Nanobody variants against a Bacillales immunity protein

The target was an Immunity protein 30 domain-containing protein from Bacillales, and the sequence used may represent a single domain of it. The site was formed mainly by helices, with a few loop residues, and mixed nonpolar side chains with charged ones.

Target sequence: MFMNNEIISFINRLIDALHEDIIGTAYDVTEELERREDGYDAIEPLLKLLEDNPDVDFGSPGPIVHFVEKYYKKGYEEKLIVSLYRRPTNHTLWMLNRIINGSENELKQQYLNVLKDIIERFSEDKKIDEQARYFRSLHE

Starting nanobody (VHH) sequence: QLQLVESGGGLVQAGGSLRLSCTASGSTSLMGWFRQGPGKEREFVAYIIVRVGQIYYADSVKGRFTISRDNAKNTLYLQMNSLKSEDTAVYYCAALNLQKSSPSVWGKGTRVTVSS

All structures and effects on binding described here were a prediction model's estimates, presumably reasonable but never measured. Residues are numbered sequentially along each chain, without an antibody numbering scheme. Every substitution was made in the binder, and each trial was compared with its parent, the best design up to that point.

Trial 1 put arginine in place of Gln54 and isoleucine in place of Leu98, and the modelled complex seemed more loosely bound. In the parent, Gln54 hydrogen-bonded to target Glu44, while Leu98 rested against target Glu78 and Ile81. The variant could not be placed reliably on the target, and neither substitution could be singled out as the cause.

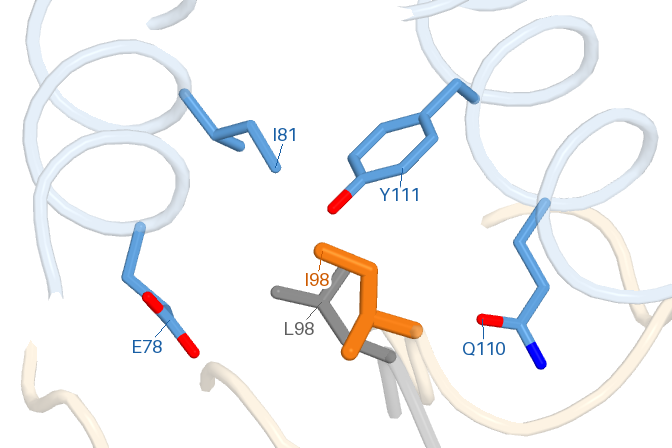
Isoleucine (orange) in place of Leu98 (gray) is shown with target Glu78, Ile81, Gln110 and Tyr111 (blue). Throughout, dashed lines are the polar contacts of just the one model drawn; the description keeps to bonds found in a majority of the models.

In trial 2, the verdict on threonine in place of Ser101 was essentially unchanged predicted binding. Both side chains lay against target Glu106, so the added methyl group apparently found little to do. Binder Glu41 picked up a contact with target Glu124, but the parent was kept.

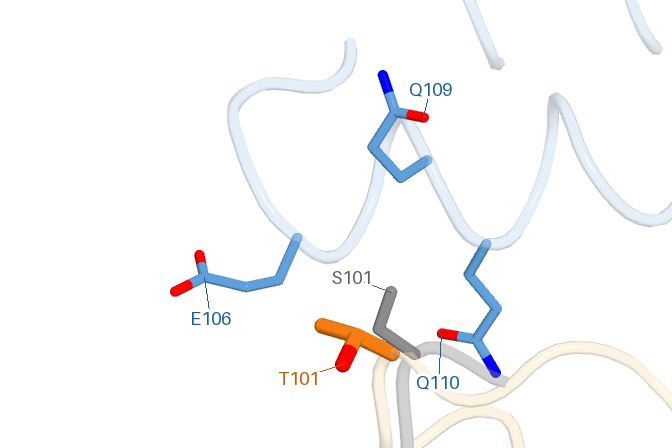
Threonine in place of Ser101 is shown with target Glu106, Gln109 and Gln110.

Histidine in place of Gln54, in trial 3, was predicted to weaken binding. The model settled on no dependable arrangement of the two chains. A rigid ring may have fitted less easily beside target Glu44 than the flexible amide that had hydrogen-bonded there.

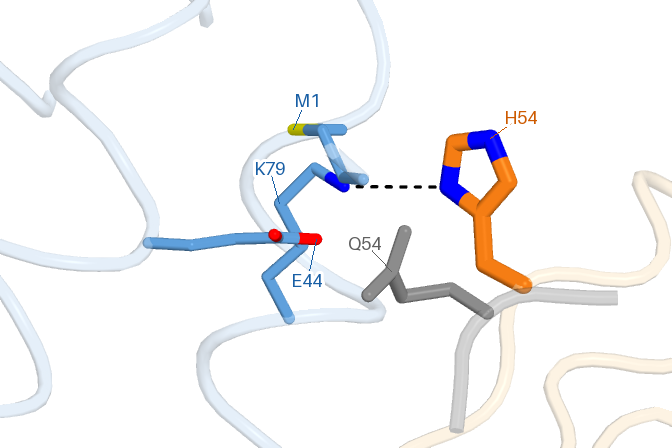
Histidine in place of Gln54 is shown with target Met1, Glu44 and Lys79.

With proline in place of Lys100 in trial 4, the computed complex seemed more loosely bound. The lysine had only grazed target Gln110, so its contacts did not explain the decline. Proline restricts the backbone and may have distorted this binder loop, although the variant's position was too uncertain to tell.

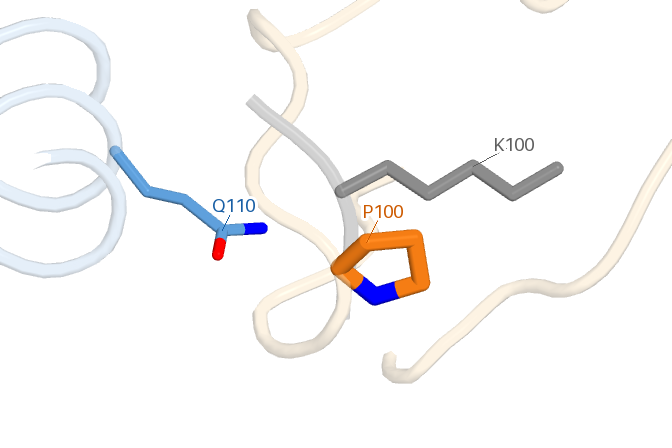
Proline in place of Lys100 is shown with target Gln110.

The verdict on trial 5, tyrosine in place of Gln54, was reduced predicted binding. Again no trustworthy complex emerged. Arginine, histidine and tyrosine are all larger than glutamine, which suggested that bulk was unwelcome near target Glu44. The starting design remained the parent.

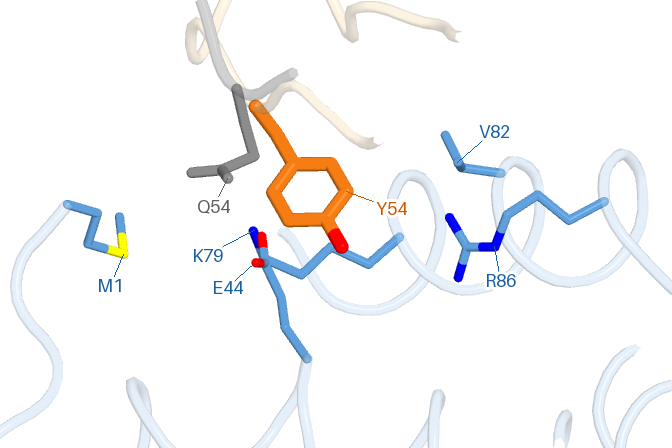
Tyrosine in place of Gln54 is shown laid onto the parent's pose, with target Met1, Glu44, Lys79, Val82 and Arg86.

In trial 6, aspartate in place of Val52 greatly improved predicted binding. The valine had made no consistent contact with the target, whereas the aspartate formed a hydrogen bond to target Tyr40 and a salt bridge with target Lys79. A carboxylate can accept a bond from a hydroxyl while pairing with a positive charge, which probably accounted for the gain. Elsewhere, binder Arg51 settled against target Glu78, binder Leu96 shifted from target Tyr85 to Ile81, and binder Gln54 gave up its hydrogen bond to target Glu44. This variant became the parent.

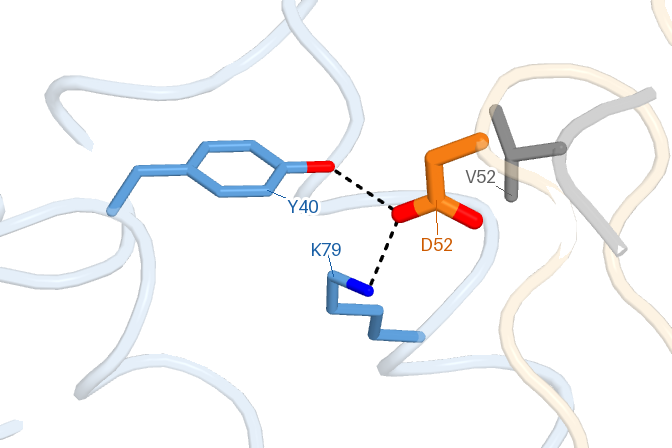
Aspartate in place of Val52 is shown with target Tyr40 and Lys79.

With threonine in place of Asp52 in trial 7, the modelled complex seemed far more loosely bound. The links to target Tyr40 and Lys79 disappeared, as did the packing of binder Phe44 on target Val82 and of binder Arg51 on target Glu78. The bond from binder Gln54 to target Glu44 returned but did not compensate. Since threonine is polar yet neutral, the position appeared to need the carboxylate itself, and Asp52 stayed.

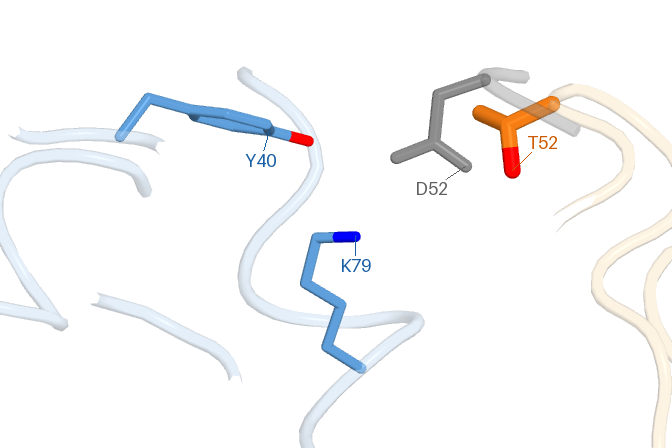
Threonine in place of Asp52 is shown with target Tyr40 and Lys79.

For phenylalanine in place of Tyr56, in trial 8, the computed verdict was roughly unchanged binding. The ring still lay on target Glu44 and Val82, but removing the hydroxyl ended the hydrogen bonds to target Glu44 and Lys79. Binder Leu96 also lost touch with target Ile81. The ring's packing therefore seemed to matter more than those hydrogen bonds. The parent kept its tyrosine.

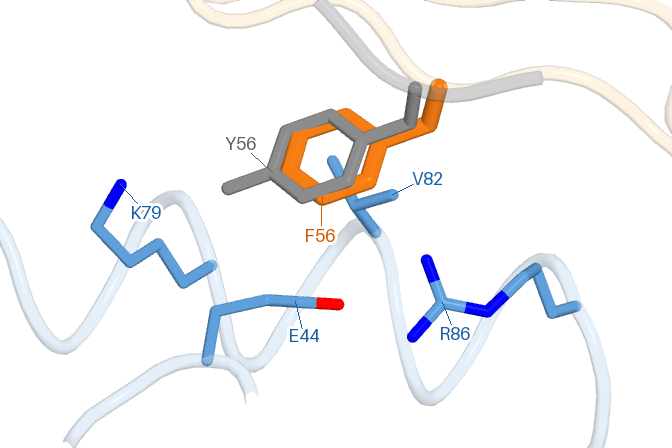
Phenylalanine in place of Tyr56 is shown with target Glu44, Lys79, Val82 and Arg86.

In trial 9, aspartate in place of Gln54 together with asparagine in place of Pro103 improved predicted binding. Where the parent's Gln54 hydrogen-bonded to target Lys79, Asp54 formed a salt bridge with it and also touched target Met1. Binder position 103 stayed peripheral, with proline brushing target Gln110 and Asn113, and asparagine only the former. Binder Tyr56 lost its hydrogen bond to target Glu44, and binder Arg51 and Leu96 lost packing on target Glu78 and Ile81, respectively. The added charge pair was a plausible source of the gain, but neither substitution was tested alone. Both were carried forward.

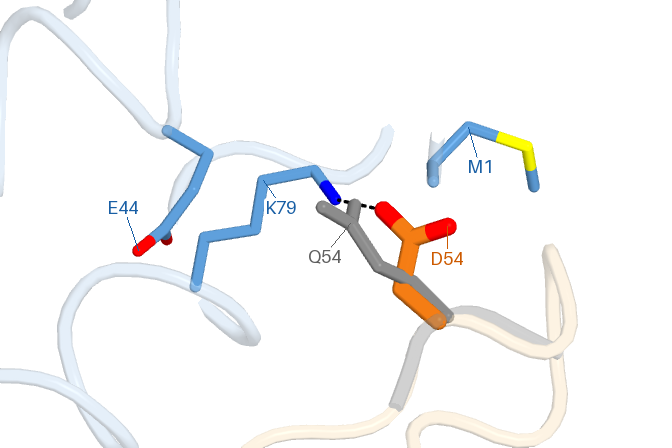
Aspartate in place of Gln54 is shown with target Met1, Glu44 and Lys79.

With leucine in place of Tyr56 and tyrosine in place of Ser102 in trial 10, the predicted complex seemed much more loosely bound. Leu56 kept contact with target Val82 but traded target Glu44 and Lys79 for Tyr85 and Arg86. Binder position 102 still bonded to target Gln110 through its backbone. Binder Leu98 gained a contact with target Glu77, while binder Glu41 lost its hydrogen bond to target Ser123 and binder Arg42 came away from target Arg121. Either the missing ring at 56 or the extra bulk at 102 could have shifted the fit, and both substitutions were dropped.

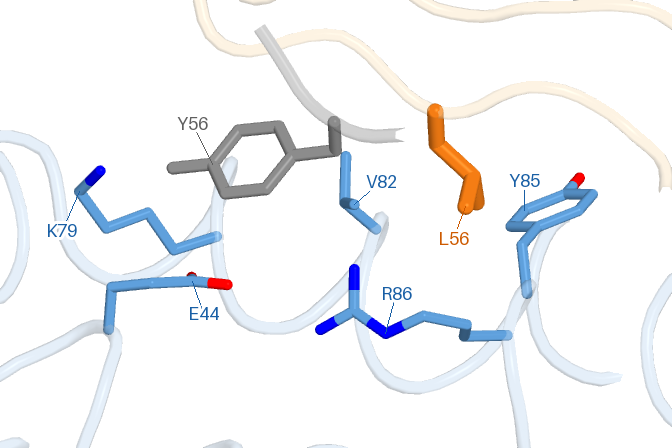
Leucine in place of Tyr56 is shown with target Glu44, Lys79, Val82, Tyr85 and Arg86.

In trial 11, the verdict on proline in place of Asp54 was sharply reduced predicted binding. No reliable complex was obtained. Proline could not supply the salt bridge to target Lys79, and it may also have strained the binder loop carrying Arg51 and Asp52.

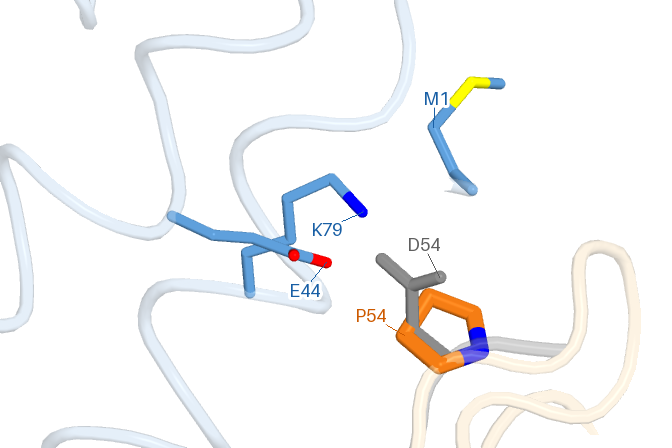
Proline in place of Asp54 is shown with target Met1, Glu44 and Lys79.

Glutamate in place of Tyr56 and threonine in place of Ser102, combined in trial 12, greatly weakened computed binding. The parent's ring had covered target Glu44 and Val82, and its serine backbone had bonded to target Gln110, but the variant's placement was unresolved. An acid beside target Glu44 might have been repelled, although the threonine's share of the loss could not be separated.

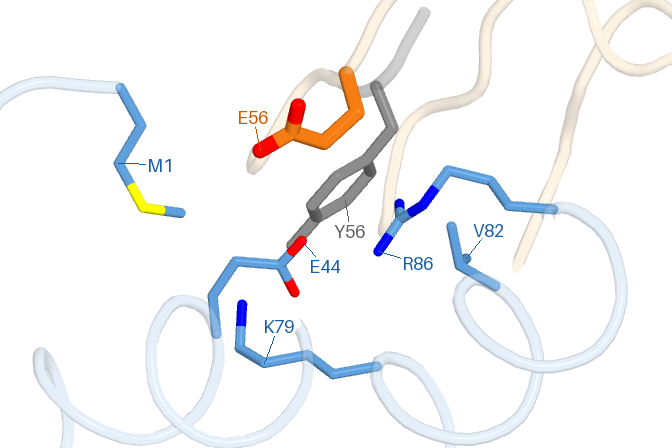
Glutamate in place of Tyr56 is shown with target Met1, Glu44, Lys79, Val82 and Arg86.

With tyrosine in place of Leu30 and leucine in place of Ser101 in trial 13, the modelled complex seemed far more loosely bound. Leu30 had nestled against target Glu78 and Ile81, and Ser101 against target Glu106. Both replacements were larger, so crowding was possible at either position, but there was no dependable structure in which to check.

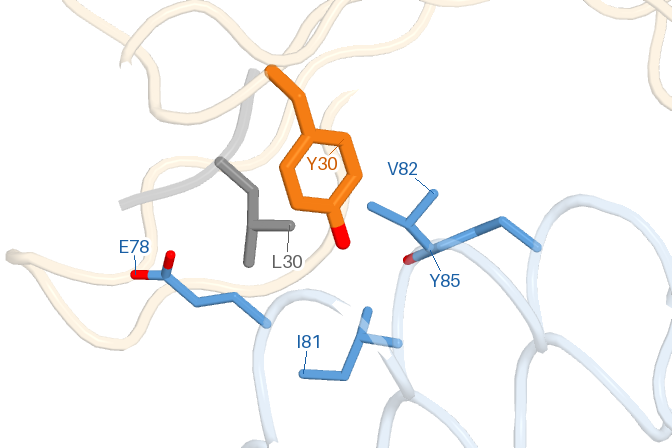
Tyrosine in place of Leu30 is shown with target Glu78, Ile81, Val82 and Tyr85.

The verdict on tryptophan in place of Arg51, in trial 14, was much weaker predicted binding. Arginine had stretched along target Lys74 and Gly75 and formed a salt bridge with target Glu78. Tryptophan leaned on target Tyr40 and Gly75 and offered the glutamate a hydrogen bond. A neutral donor, even with a broad ring, was apparently a poor replacement for the positive charge.

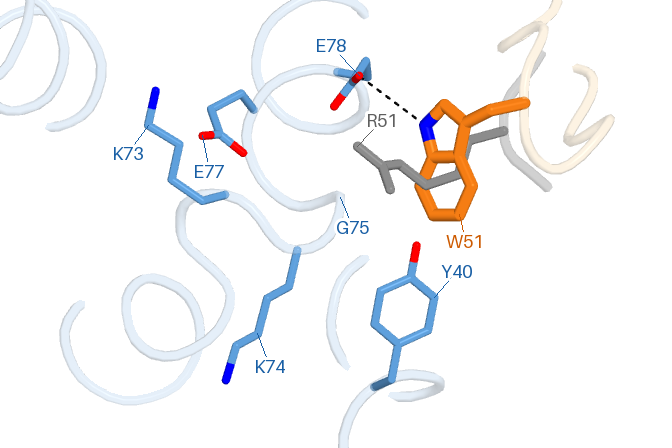
Tryptophan in place of Arg51 is shown with target Tyr40, Lys74, Gly75 and Glu78.

In trial 15, histidine in place of Arg51 with threonine in place of Leu96 was predicted to weaken binding. The shorter histidine made no salt bridge and scarcely reached target Tyr40, Gly75 and Glu78. Threonine only skimmed target Gln110, where leucine had packed. Binder Arg42 gained salt bridges with target Asp117 and Glu120, while binder Glu41 lost its bond to target Ser123. The result fitted a need for arginine at 51, though either substitution could have contributed. The design from trial 9 remained the parent.

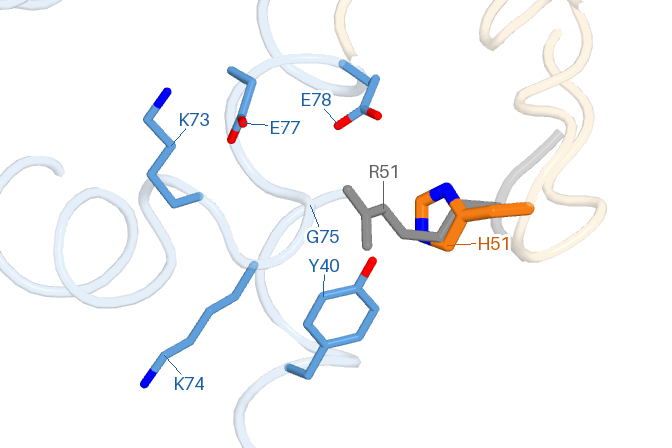
Histidine in place of Arg51 is shown with target Tyr40, Lys74, Gly75 and Glu78.

With proline in place of Ser101 in trial 16, the computed complex seemed more tightly bound. Serine had met only target Glu106, whereas the proline ring also lay against target Leu107 and Gln110. Binder Glu41 gained contact with target Glu124, and binder Leu96 with target Ile81. The compact ring probably fitted this helical surface better than serine or threonine, and may have steadied the binder loop. This variant became the parent.

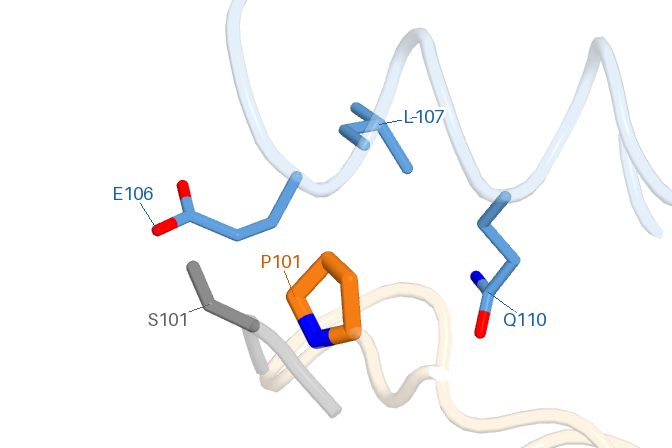
Proline in place of Ser101 is shown with target Glu106, Leu107 and Gln110.

In trial 17, the verdict on isoleucine in place of Leu96 was about the same predicted binding. Isoleucine kept the contacts with target Ile81 and Gln110 and added target Tyr85. Binder Arg51 gained packing on target Glu78 as binder Leu98 lost it, and binder Asn103 hydrogen-bonded to target Asn113. The added contacts brought no clear benefit, and leucine was retained.

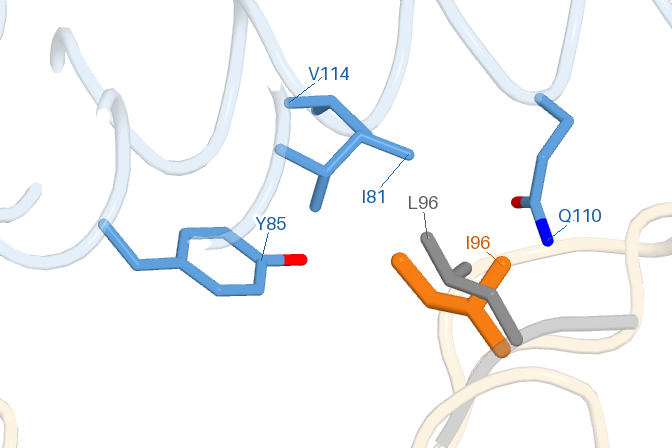
Isoleucine in place of Leu96 is shown with target Ile81, Tyr85, Gln110 and Val114.

Aspartate in place of Asn103, in trial 18, had no appreciable effect on predicted binding. Both residues made only glancing contact with target Asn113, so the new charge presumably had little to act on. Binder Leu98 lost its packing on target Ile81, and the substitution was not adopted.

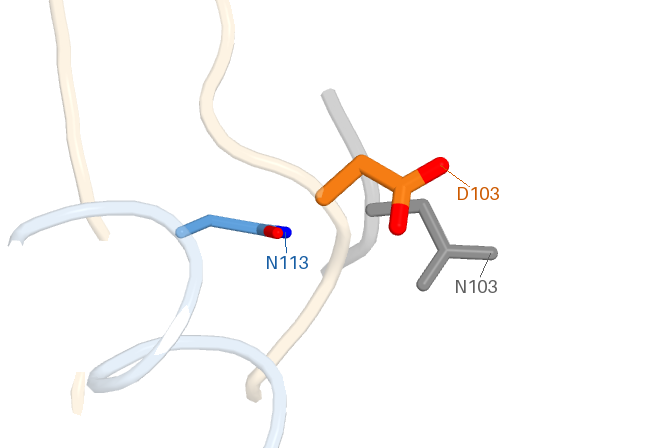
Aspartate in place of Asn103 is shown with target Asn113.

The best design overall came from trial 16 and was predicted to bind far better than the start. It carried aspartate in place of both Val52 and Gln54, proline in place of Ser101 and asparagine in place of Pro103.

Final nanobody sequence: QLQLVESGGGLVQAGGSLRLSCTASGSTSLMGWFRQGPGKEREFVAYIIVRDGDIYYADSVKGRFTISRDNAKNTLYLQMNSLKSEDTAVYYCAALNLQKPSNSVWGKGTRVTVSS

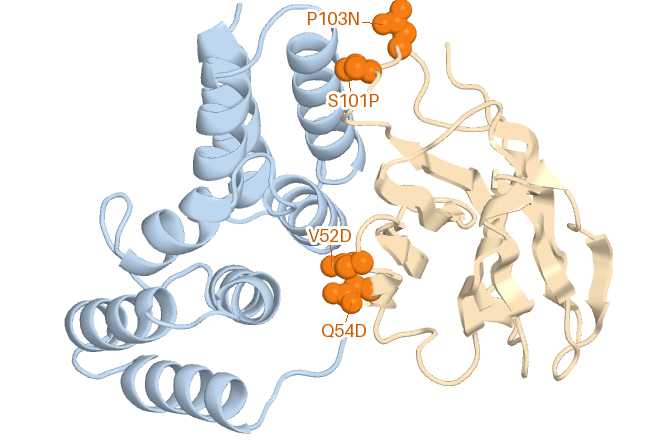
The whole final complex is shown with the target in pale blue, the binder in pale orange and the side chains that differ from the start as orange spheres.

The predictions favored, above all, a binder that complemented the neighbouring charges of target Glu78 and Lys79. That meant arginine at binder position 51 for the glutamate, and aspartate at 52 for the lysine and target Tyr40. Another aspartate at 54 also appeared to suit the lysine, although its gain was seen only in a paired substitution.

The favored interface also covered target Ile81, Val82 and Tyr85 with nonpolar and aromatic side chains, namely binder Leu30, Phe34, Phe44, Tyr47, Ile49, Tyr56, Leu96 and Leu98, several of which were never varied. Tyrosine or phenylalanine served at 56, and leucine or isoleucine at 96. Around target Gln110, the predictions preferred proline at binder position 101, flanked by backbone hydrogen bonds from binder Asn97 and Ser102, while 103 accepted asparagine or aspartate.

The predictions argued against neutral residues at binder positions 51 and 52, bulky residues or proline at 54, and proline at 100. With less certainty, because those substitutions came in pairs, they also disfavored removing the aromatic ring at 56 or placing large side chains at 30, 101 and 102.